Sequence changes in a minibinder against a Carnobacteriaceae PRD domain-containing protein

A helix-borne methionine, flanked by an isoleucine and a histidine, marks the site studied here on a PRD domain-containing protein from Carnobacteriaceae. The target sequence may be just one domain of that protein. All structures are predicted, and the effect of each mutation is inferred from computation rather than measured.

Target: MIIEKLNILEQGTIIDSETKEWVIRIREALKMYDECLGDTEMEVFLIHLAMADARRKQNDTSVQAMDDAFFKEVQEHEKYALSQQIYTELLSDKHFSEPEMTYIYLHLVNMLGGN

Starting design: GRRRRRFRSVIKLFRFGENVYFLSIYQGPSGVAVEVAARGDFKVVQRLKFKVDPEELIEKYEKHIEENEDPVEAARKFVEDIEEEAEKQ

Computed backbone of the complex, before any changes:
Amino acid sequence: MIIEKLNILEQGTIIDSETKEWVIRIREALKMYDECLGDTEMEVFLIHLAMADARRKQNDTSVQAMDDAFFKEVQEHEKYALSQQIYTELLSDKHFSEPEMTYIYLHLVNMLGGN
Amino acid sequence: GRRRRRFRSVIKLFRFGENVYFLSIYQGPSGVAVEVAARGDFKVVQRLKFKVDPEELIEKYEKHIEENEDPVEAARKFVEDIEEEAEKQ
């Protein structure tokens, strides 16, 4: 369950409560873009998002740039346009780095097109 | 189900002793990306040029976790191991 995994990350001091609460708000907001999204479909994206937010807050730049060929496959995904809409509307105010953004898009297209 | 996806993803959270460890595996048509973290100190996303069984990666990470008392070192050694294996392809 997503909430239990977020609690584990918080208890382990990997994320803080602000990140946990934000990710929960994103979870609810995603249902407005695709009402068929359940916790199973969102889990990977939301947990990745929590990790990315924690890295952002810590100024952690350890995420390596995604390979160009790999990101091209993400951009060619049928759900890429919807992923851009979601990113722009829900996530862009966080100002994630370009490497982080490419992995966020990977998880968005996987979530939206995989189940 | 008969679901087919171009990308597959697996997330595992590990508790071992007092530490929490994180592994995320993303499989696409041209390769694999792996995200590794341990207790907030080590967060890496890697791309592997070869396909891998997610369960094999999980077992490798668990072995490094068991062999290393320092969670950051366990994660670092795991990444080194998979990068070396990728180079032999």

The binder, 89 residues long, lays four strands and their loops across a mostly helical surface that includes the methionine, target M51. Mutations always refer to the binder.

Trial 1. Variant I11V/P29R/V44L gives a predicted loss of affinity. In the starting design, I11 on the first strand rests against target V44 and I47, loop residue P29 meets target E73, and the binder's own V44, on the fourth strand, only grazes target S62. The variant cannot be placed reliably on the target, so the loss cannot be traced to any one contact or mutation.

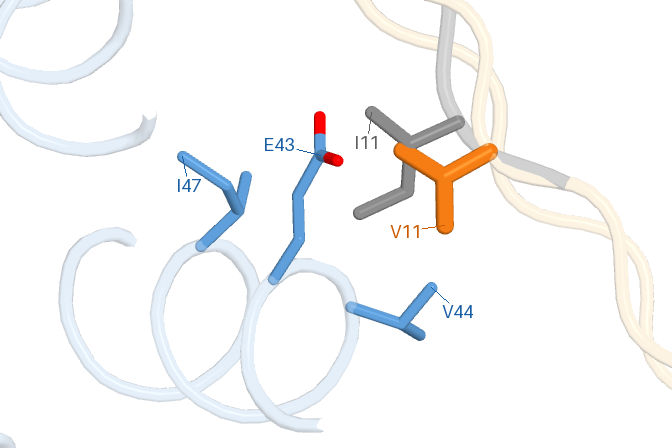
I11V beside target E43, V44 and I47, with the old side chain gray, the new one orange and target residues blue, as in all the close-ups. Here and below, any dashes link polar atoms that lie close in one sampled model; a bond that most other predictions lack is treated as absent in the text.

Trial 2. Engineered into the starting design, the R5N/Q46L mutations are predicted to loosen binding. Loop residue R5 originally hydrogen-bonds to target N115, and Q46 on the fourth strand to target Q64. Asparagine has less reach than arginine, and a leucine side chain cannot hydrogen-bond, so both links may suffer, although there is no dependable model of the complex to check.

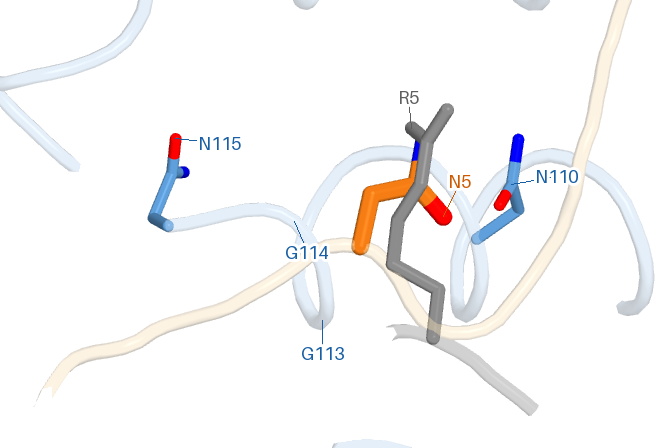
R5N with target N110, G113, G114 and N115.

Trial 3. In this binder, Y26K/K43Y reduces predicted binding. Y26 on the second strand lies against target L106 and H107 and hydrogen-bonds to the histidine. K43 on the fourth strand runs along target M51 and R55, with hydrogen bonds to Q58 and, through its backbone, S62. The exchange puts a charge beside a leucine and a bulky ring in place of a flexible chain. Either could be costly, but the variant's position on the target is uncertain.

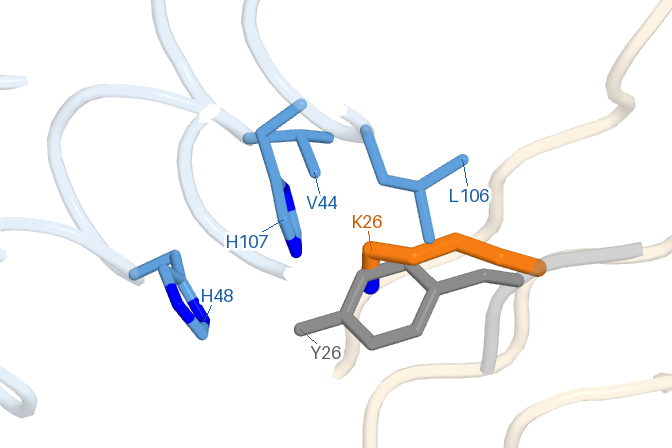
Y26K with target V44, H48, L106 and H107.

Trial 4. Scoring Y26V suggests better binding to the target. Valine gives up the tyrosine's contacts with target H107, including the hydrogen bond, but keeps target L106. Elsewhere, binder F7 gains target V109 and binder L13 gains target I8. A compact, strand-favoring side chain may let the sheet settle more snugly. Y26V is carried forward.

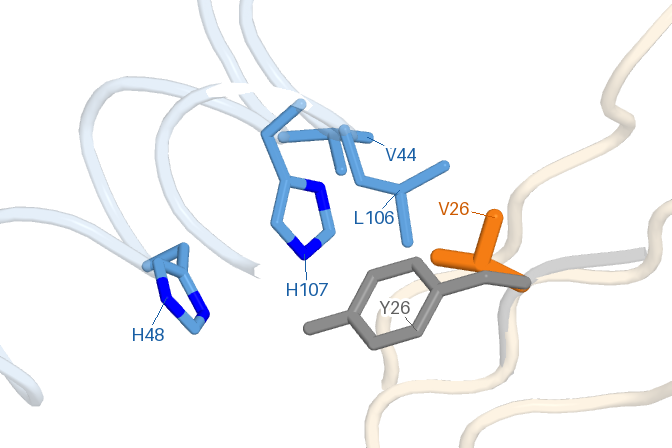
Y26V with target V44, H48, L106 and H107.

Trial 5. Variant F42L has about the same predicted affinity as the best design so far. On the fourth strand, F42 covers target I14, M51, A54 and R55. Leucine retains all but I14 and adds a backbone hydrogen bond to target S62, while binder E35 picks up target M51. The aromatic ring appears dispensable, but the mutation is not kept.

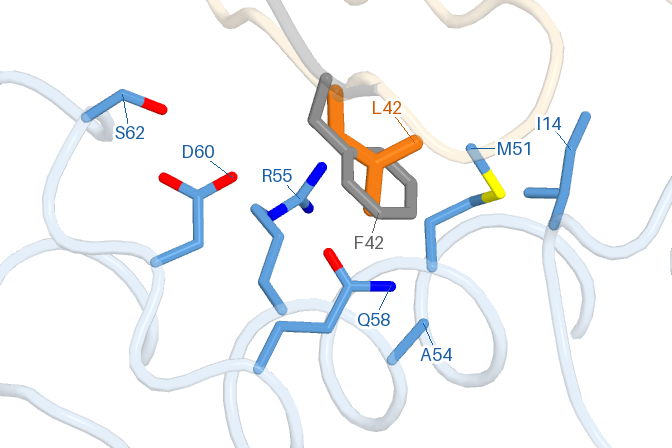
F42L with target I14, M51, A54, R55, Q58, D60 and S62.

Trial 6. Introduced into the best design so far, F7A/L13V is predicted to weaken binding. Loop residue F7 nestles among target F70, E73, V74, H77, L106, V109 and N110, whereas alanine holds on to none of them. The binder shifts, and its S9 loses a hydrogen bond to target N110. On the first strand, V13 still meets target K5, I8 and L9, as the leucine does. Emptying the largely hydrophobic pocket around F7 is therefore the likelier cause, though it is not tested alone.

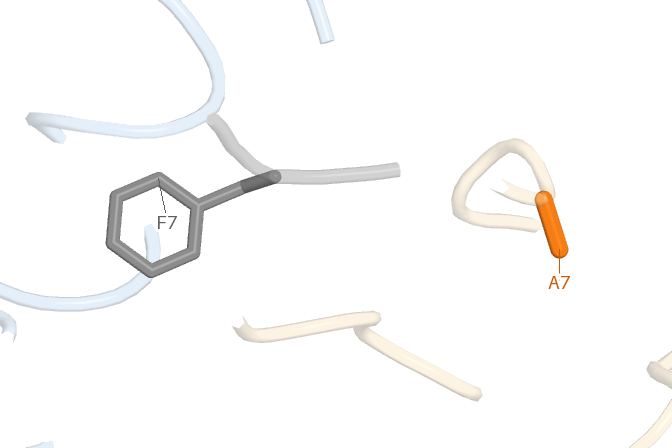
F7A, with the earlier binder laid onto the new pose and no target residue near enough to be drawn.

Trial 7. In this binder, F7R/V26I sharply reduces predicted binding. Arginine would bring a charge into the pocket that houses the phenyl ring, and isoleucine would add bulk beside target L106. Burying a charge is plausibly the greater penalty, but no reliable arrangement of the complex emerges, and the two effects cannot be separated.

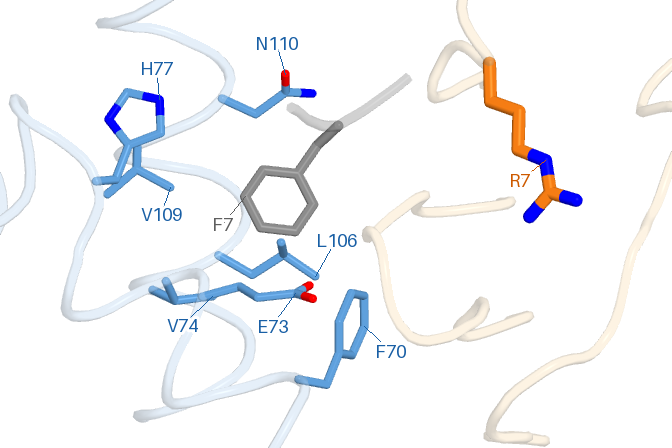
F7R laid onto the earlier design's pose, with target F70, E73, V74, H77, L106, V109 and N110.

Trial 8. Scoring R15P/S30P/R47M suggests essentially unchanged binding. In its loop, P30 trades the serine's hydrogen bonds to target E73 for packing against target A69, F70 and E73. Position 15 on the first strand loses target I8, and position 47 on the fourth loses target D67. The new packing may offset these losses, or the lost contacts may count for little. None of the mutations is retained.

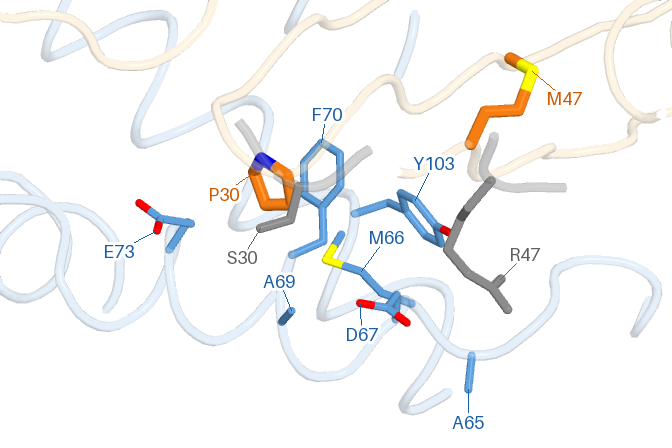
S30P and R47M with target A65, M66, D67, A69, F70, E73 and Y103.

Trial 9. Variant R6Q/F42Y leaves predicted affinity about level. Glutamine at loop position 6 leans on target H77 just as arginine does. Y42 makes no lasting contact, giving up target I14, M51, A54 and R55 at no evident cost, which suggests that the interface does not depend on position 42 covering this patch. The pair is not kept.

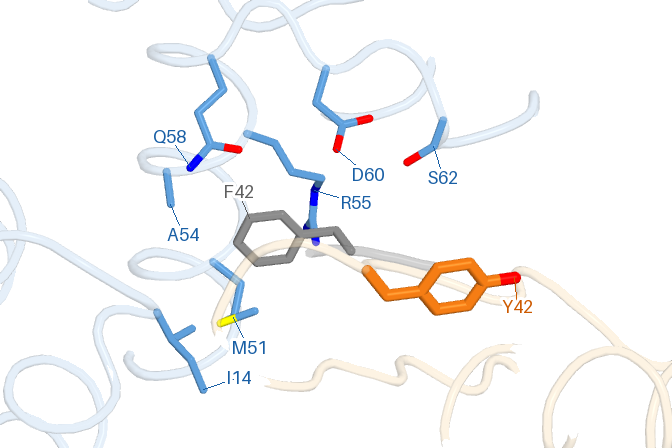
F42Y with target I14, M51, A54, R55, Q58, D60 and S62.

Trial 10. Added to the best design so far, R3E/V20N is predicted to loosen binding. Loop position 3 has no persistent target contact with either side chain. V20 on the second strand fits against target I8, G12 and I14, while asparagine reaches only I8. A polar amide probably suits this nonpolar patch poorly, although the charge reversal at position 3 could also contribute.

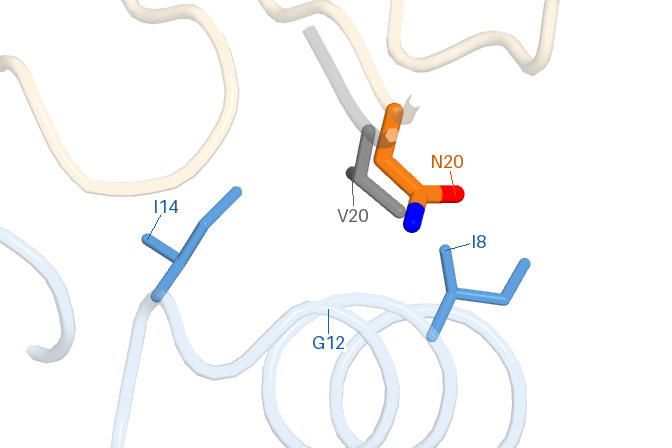
V20N with target I8, G12 and I14.

Trial 11. In this binder, F42I/Q46L boosts predicted binding. I42 withdraws from the phenylalanine's patch, and position 46 only brushes target Q64 before and after. The gains lie with other binder residues: K43 now lies against target I14 and A54, and E35 against target M51. The lysine may be taking over vacated space, but neither mutation can be credited alone. Both are carried forward, including Q46L, which was part of the unfavorable pair in trial 2.

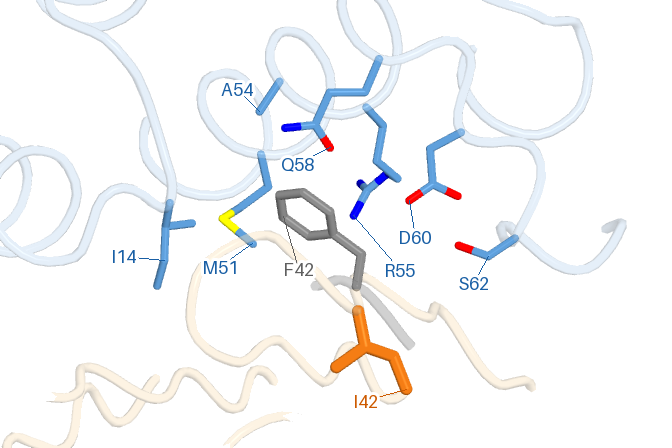
F42I with target I14, M51, A54, R55, Q58, D60 and S62.

Trial 12. Scoring R3K/A37I suggests much poorer binding. Position 3 again makes no stable contact. On the third strand, I37 touches target M51 as alanine does, but binder E35 loses M51, V20 loses target G12, and A33 moves from target Y103 to F70. With the change at position 3 so conservative, a reasonable inference is that the larger isoleucine crowds the methionine and unsettles its neighbors.

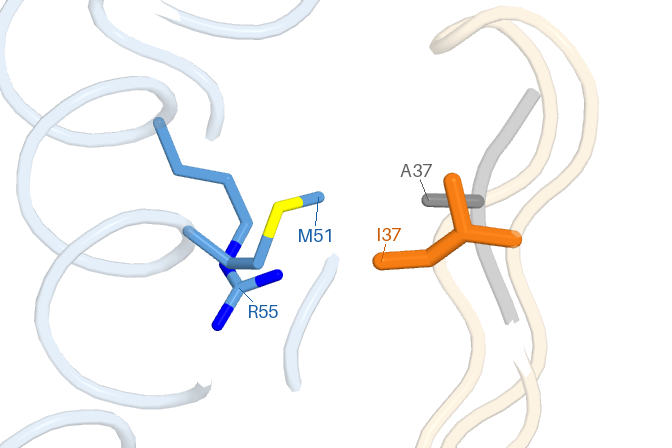
A37I with target M51 and R55.

Trial 13. Variant R5Q shows a predicted drop in affinity. Glutamine fails to maintain the arginine's hydrogen bond to target N115, and binder I11 loses target E43. A new salt bridge between binder R4 and target E78 does not make up the difference. Arginine's length or charge seems useful near the target's C terminus, consistent with the result for the R5N-containing variant.

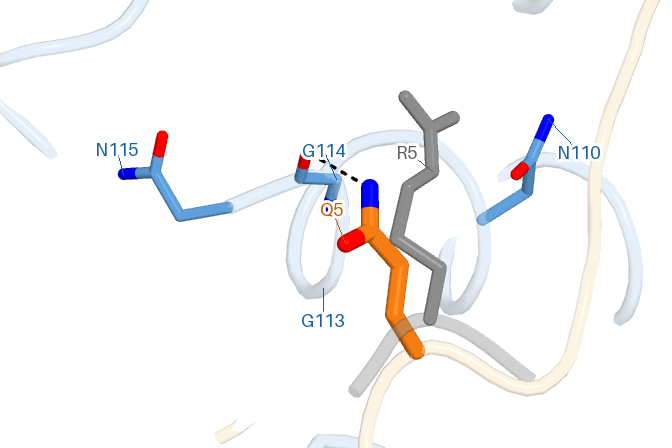
R5Q with target N110, G113, G114 and N115.

Trial 14. Engineered into the best design so far, the I11V/L13I/F22L mutations are predicted to tighten binding greatly. V11 keeps target E43, V44 and I47; I13 keeps target K5 and L9 but not I8; and L22, on the second strand, keeps target I47 and M51. Binder V26 gains target N110. Binder K43 and R47 form hydrogen bonds to the backbone of target I14 and A65, respectively, while giving up links to target S62, D67 and F70. Trimmer hydrophobic side chains may seat the sheet better, but these contacts do not fully explain so large a gain. All three mutations are carried forward, with I11V now in different company from trial 1.

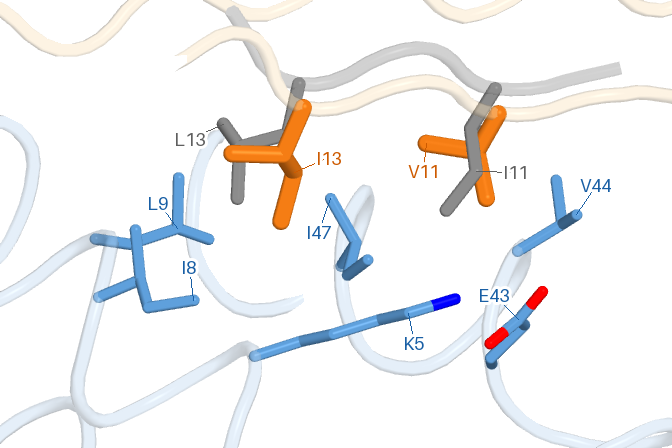
I11V and L13I with target K5, I8, L9, E43, V44 and I47.

Trial 15. In this binder, S24Q/P29R does not appreciably alter predicted binding. On the second strand, S24 hardly reaches the target, whereas glutamine contacts target V44 and I47 and hydrogen-bonds to the V44 backbone. R29 replaces the proline's packing on target E73 with a backbone hydrogen bond. However, binder V11 loses target I47 and V26 loses target N110, so gains and losses may cancel. The pair is set aside.

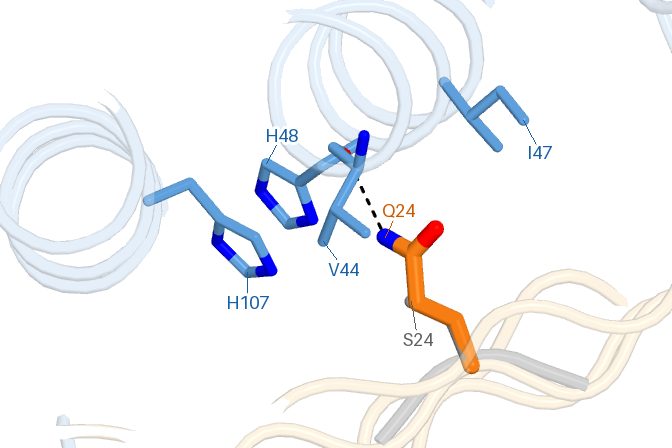
S24Q with target V44, I47, H48 and H107.

Trial 16. Scoring E35Y/V44T suggests far weaker binding. E35 on the third strand hydrogen-bonds to target H48, lies against M51 and forms a salt bridge with R55. Tyrosine instead contacts target H48, Y103 and H107, hydrogen-bonding to the last, and cannot pair with the arginine's charge. Binder K43 also loses its hydrogen bonds to target I14 and R55. Binder position 44 gives up only a glancing contact with R55, so disruption of the glutamate's polar network is the more probable cause.

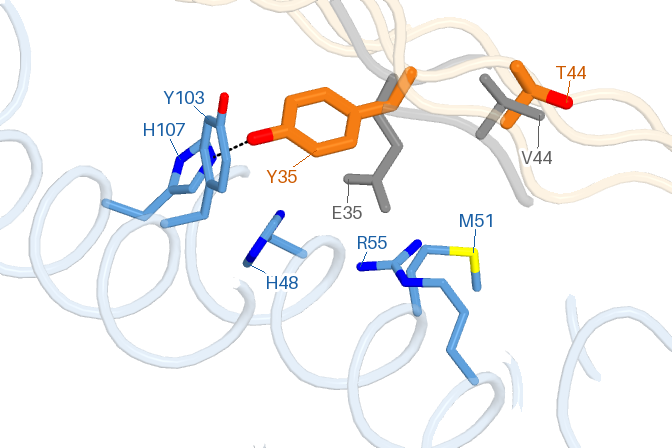
E35Y and V44T with target H48, M51, R55, Y103 and H107.

Trial 17. Variant Y21H/V26A gives a large predicted loss of affinity. On the second strand, position 21 loses a marginal contact with target I14. V26 by now spans target L106, H107 and N110, while alanine reaches only L106. Binder K43, R47 and K49 also lose polar links to target R55, A65 and D67, respectively, though R47 gains a salt bridge to D67. Alanine may be too small here, but an effect of Y21H on the sheet cannot be excluded.

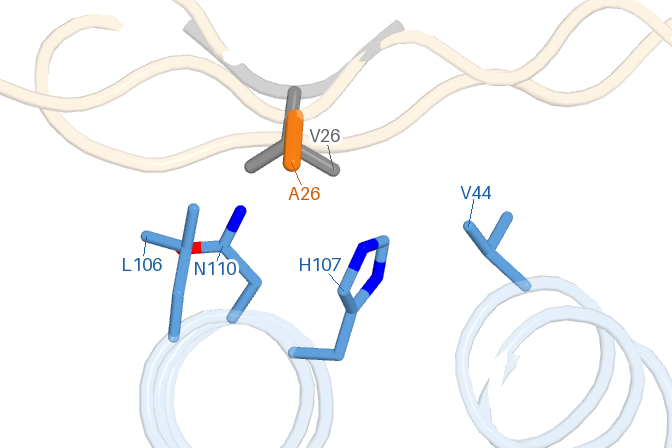
V26A with target V44, L106, H107 and N110.

Trial 18. Placed in the best design so far, the V10S mutation is predicted to preserve binding. Both side chains at this first-strand position only skim target V44, and the salt bridge to target D67 passes from binder K49 to R47. Position 10 appears peripheral, and the mutation is not kept.

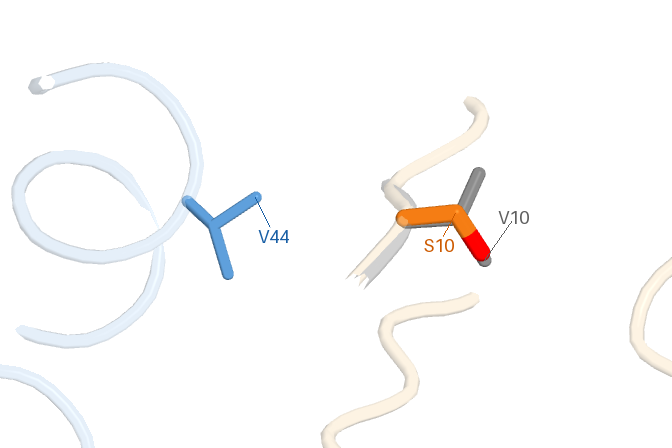
V10S with target V44.

The best design overall is that of trial 14, carrying I11V/L13I/F22L/Y26V/F42I/Q46L. Its interface is modelled with confidence, and its predicted binding is far better than that of the starting design.

Final design: GRRRRRFRSVVKIFRFGENVYLLSIVQGPSGVAVEVAARGDIKVVLRLKFKVDPEELIEKYEKHIEENEDPVEAARKFVEDIEEEAEKQ

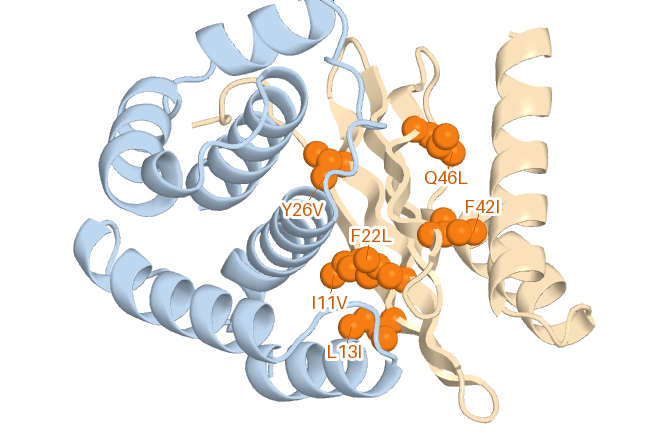
The whole final complex, with the target pale blue, the binder pale orange and side chains that differ from the start as orange spheres.

For this target, the predictions favor a large hydrophobic ring at binder position 7, in the pocket around target F70, V74, L106 and V109. Along the sheet they favor modest aliphatic side chains: V11 and L22 over target I47, I13 against target L9, V20 against target I8 and I14, and V26 beside target L106 and H107. Around target M51, they favor a small residue at 37, a glutamate at 35 to engage target H48 and R55, and a lysine at 43 reaching the backbone of target I14. Arginine is preferred at position 5, although its bond to target N115 is not among the final design's main contacts. Positions 6, 10, 15, 24, 29, 30, 42 and 47 appear more tolerant.

The changes to avoid, mostly inferred from combined mutations, are emptying or charging the pocket at position 7, making 20 polar, enlarging 37, replacing the acid at 35 with a ring, and moving 26 to the extremes of tyrosine or alanine.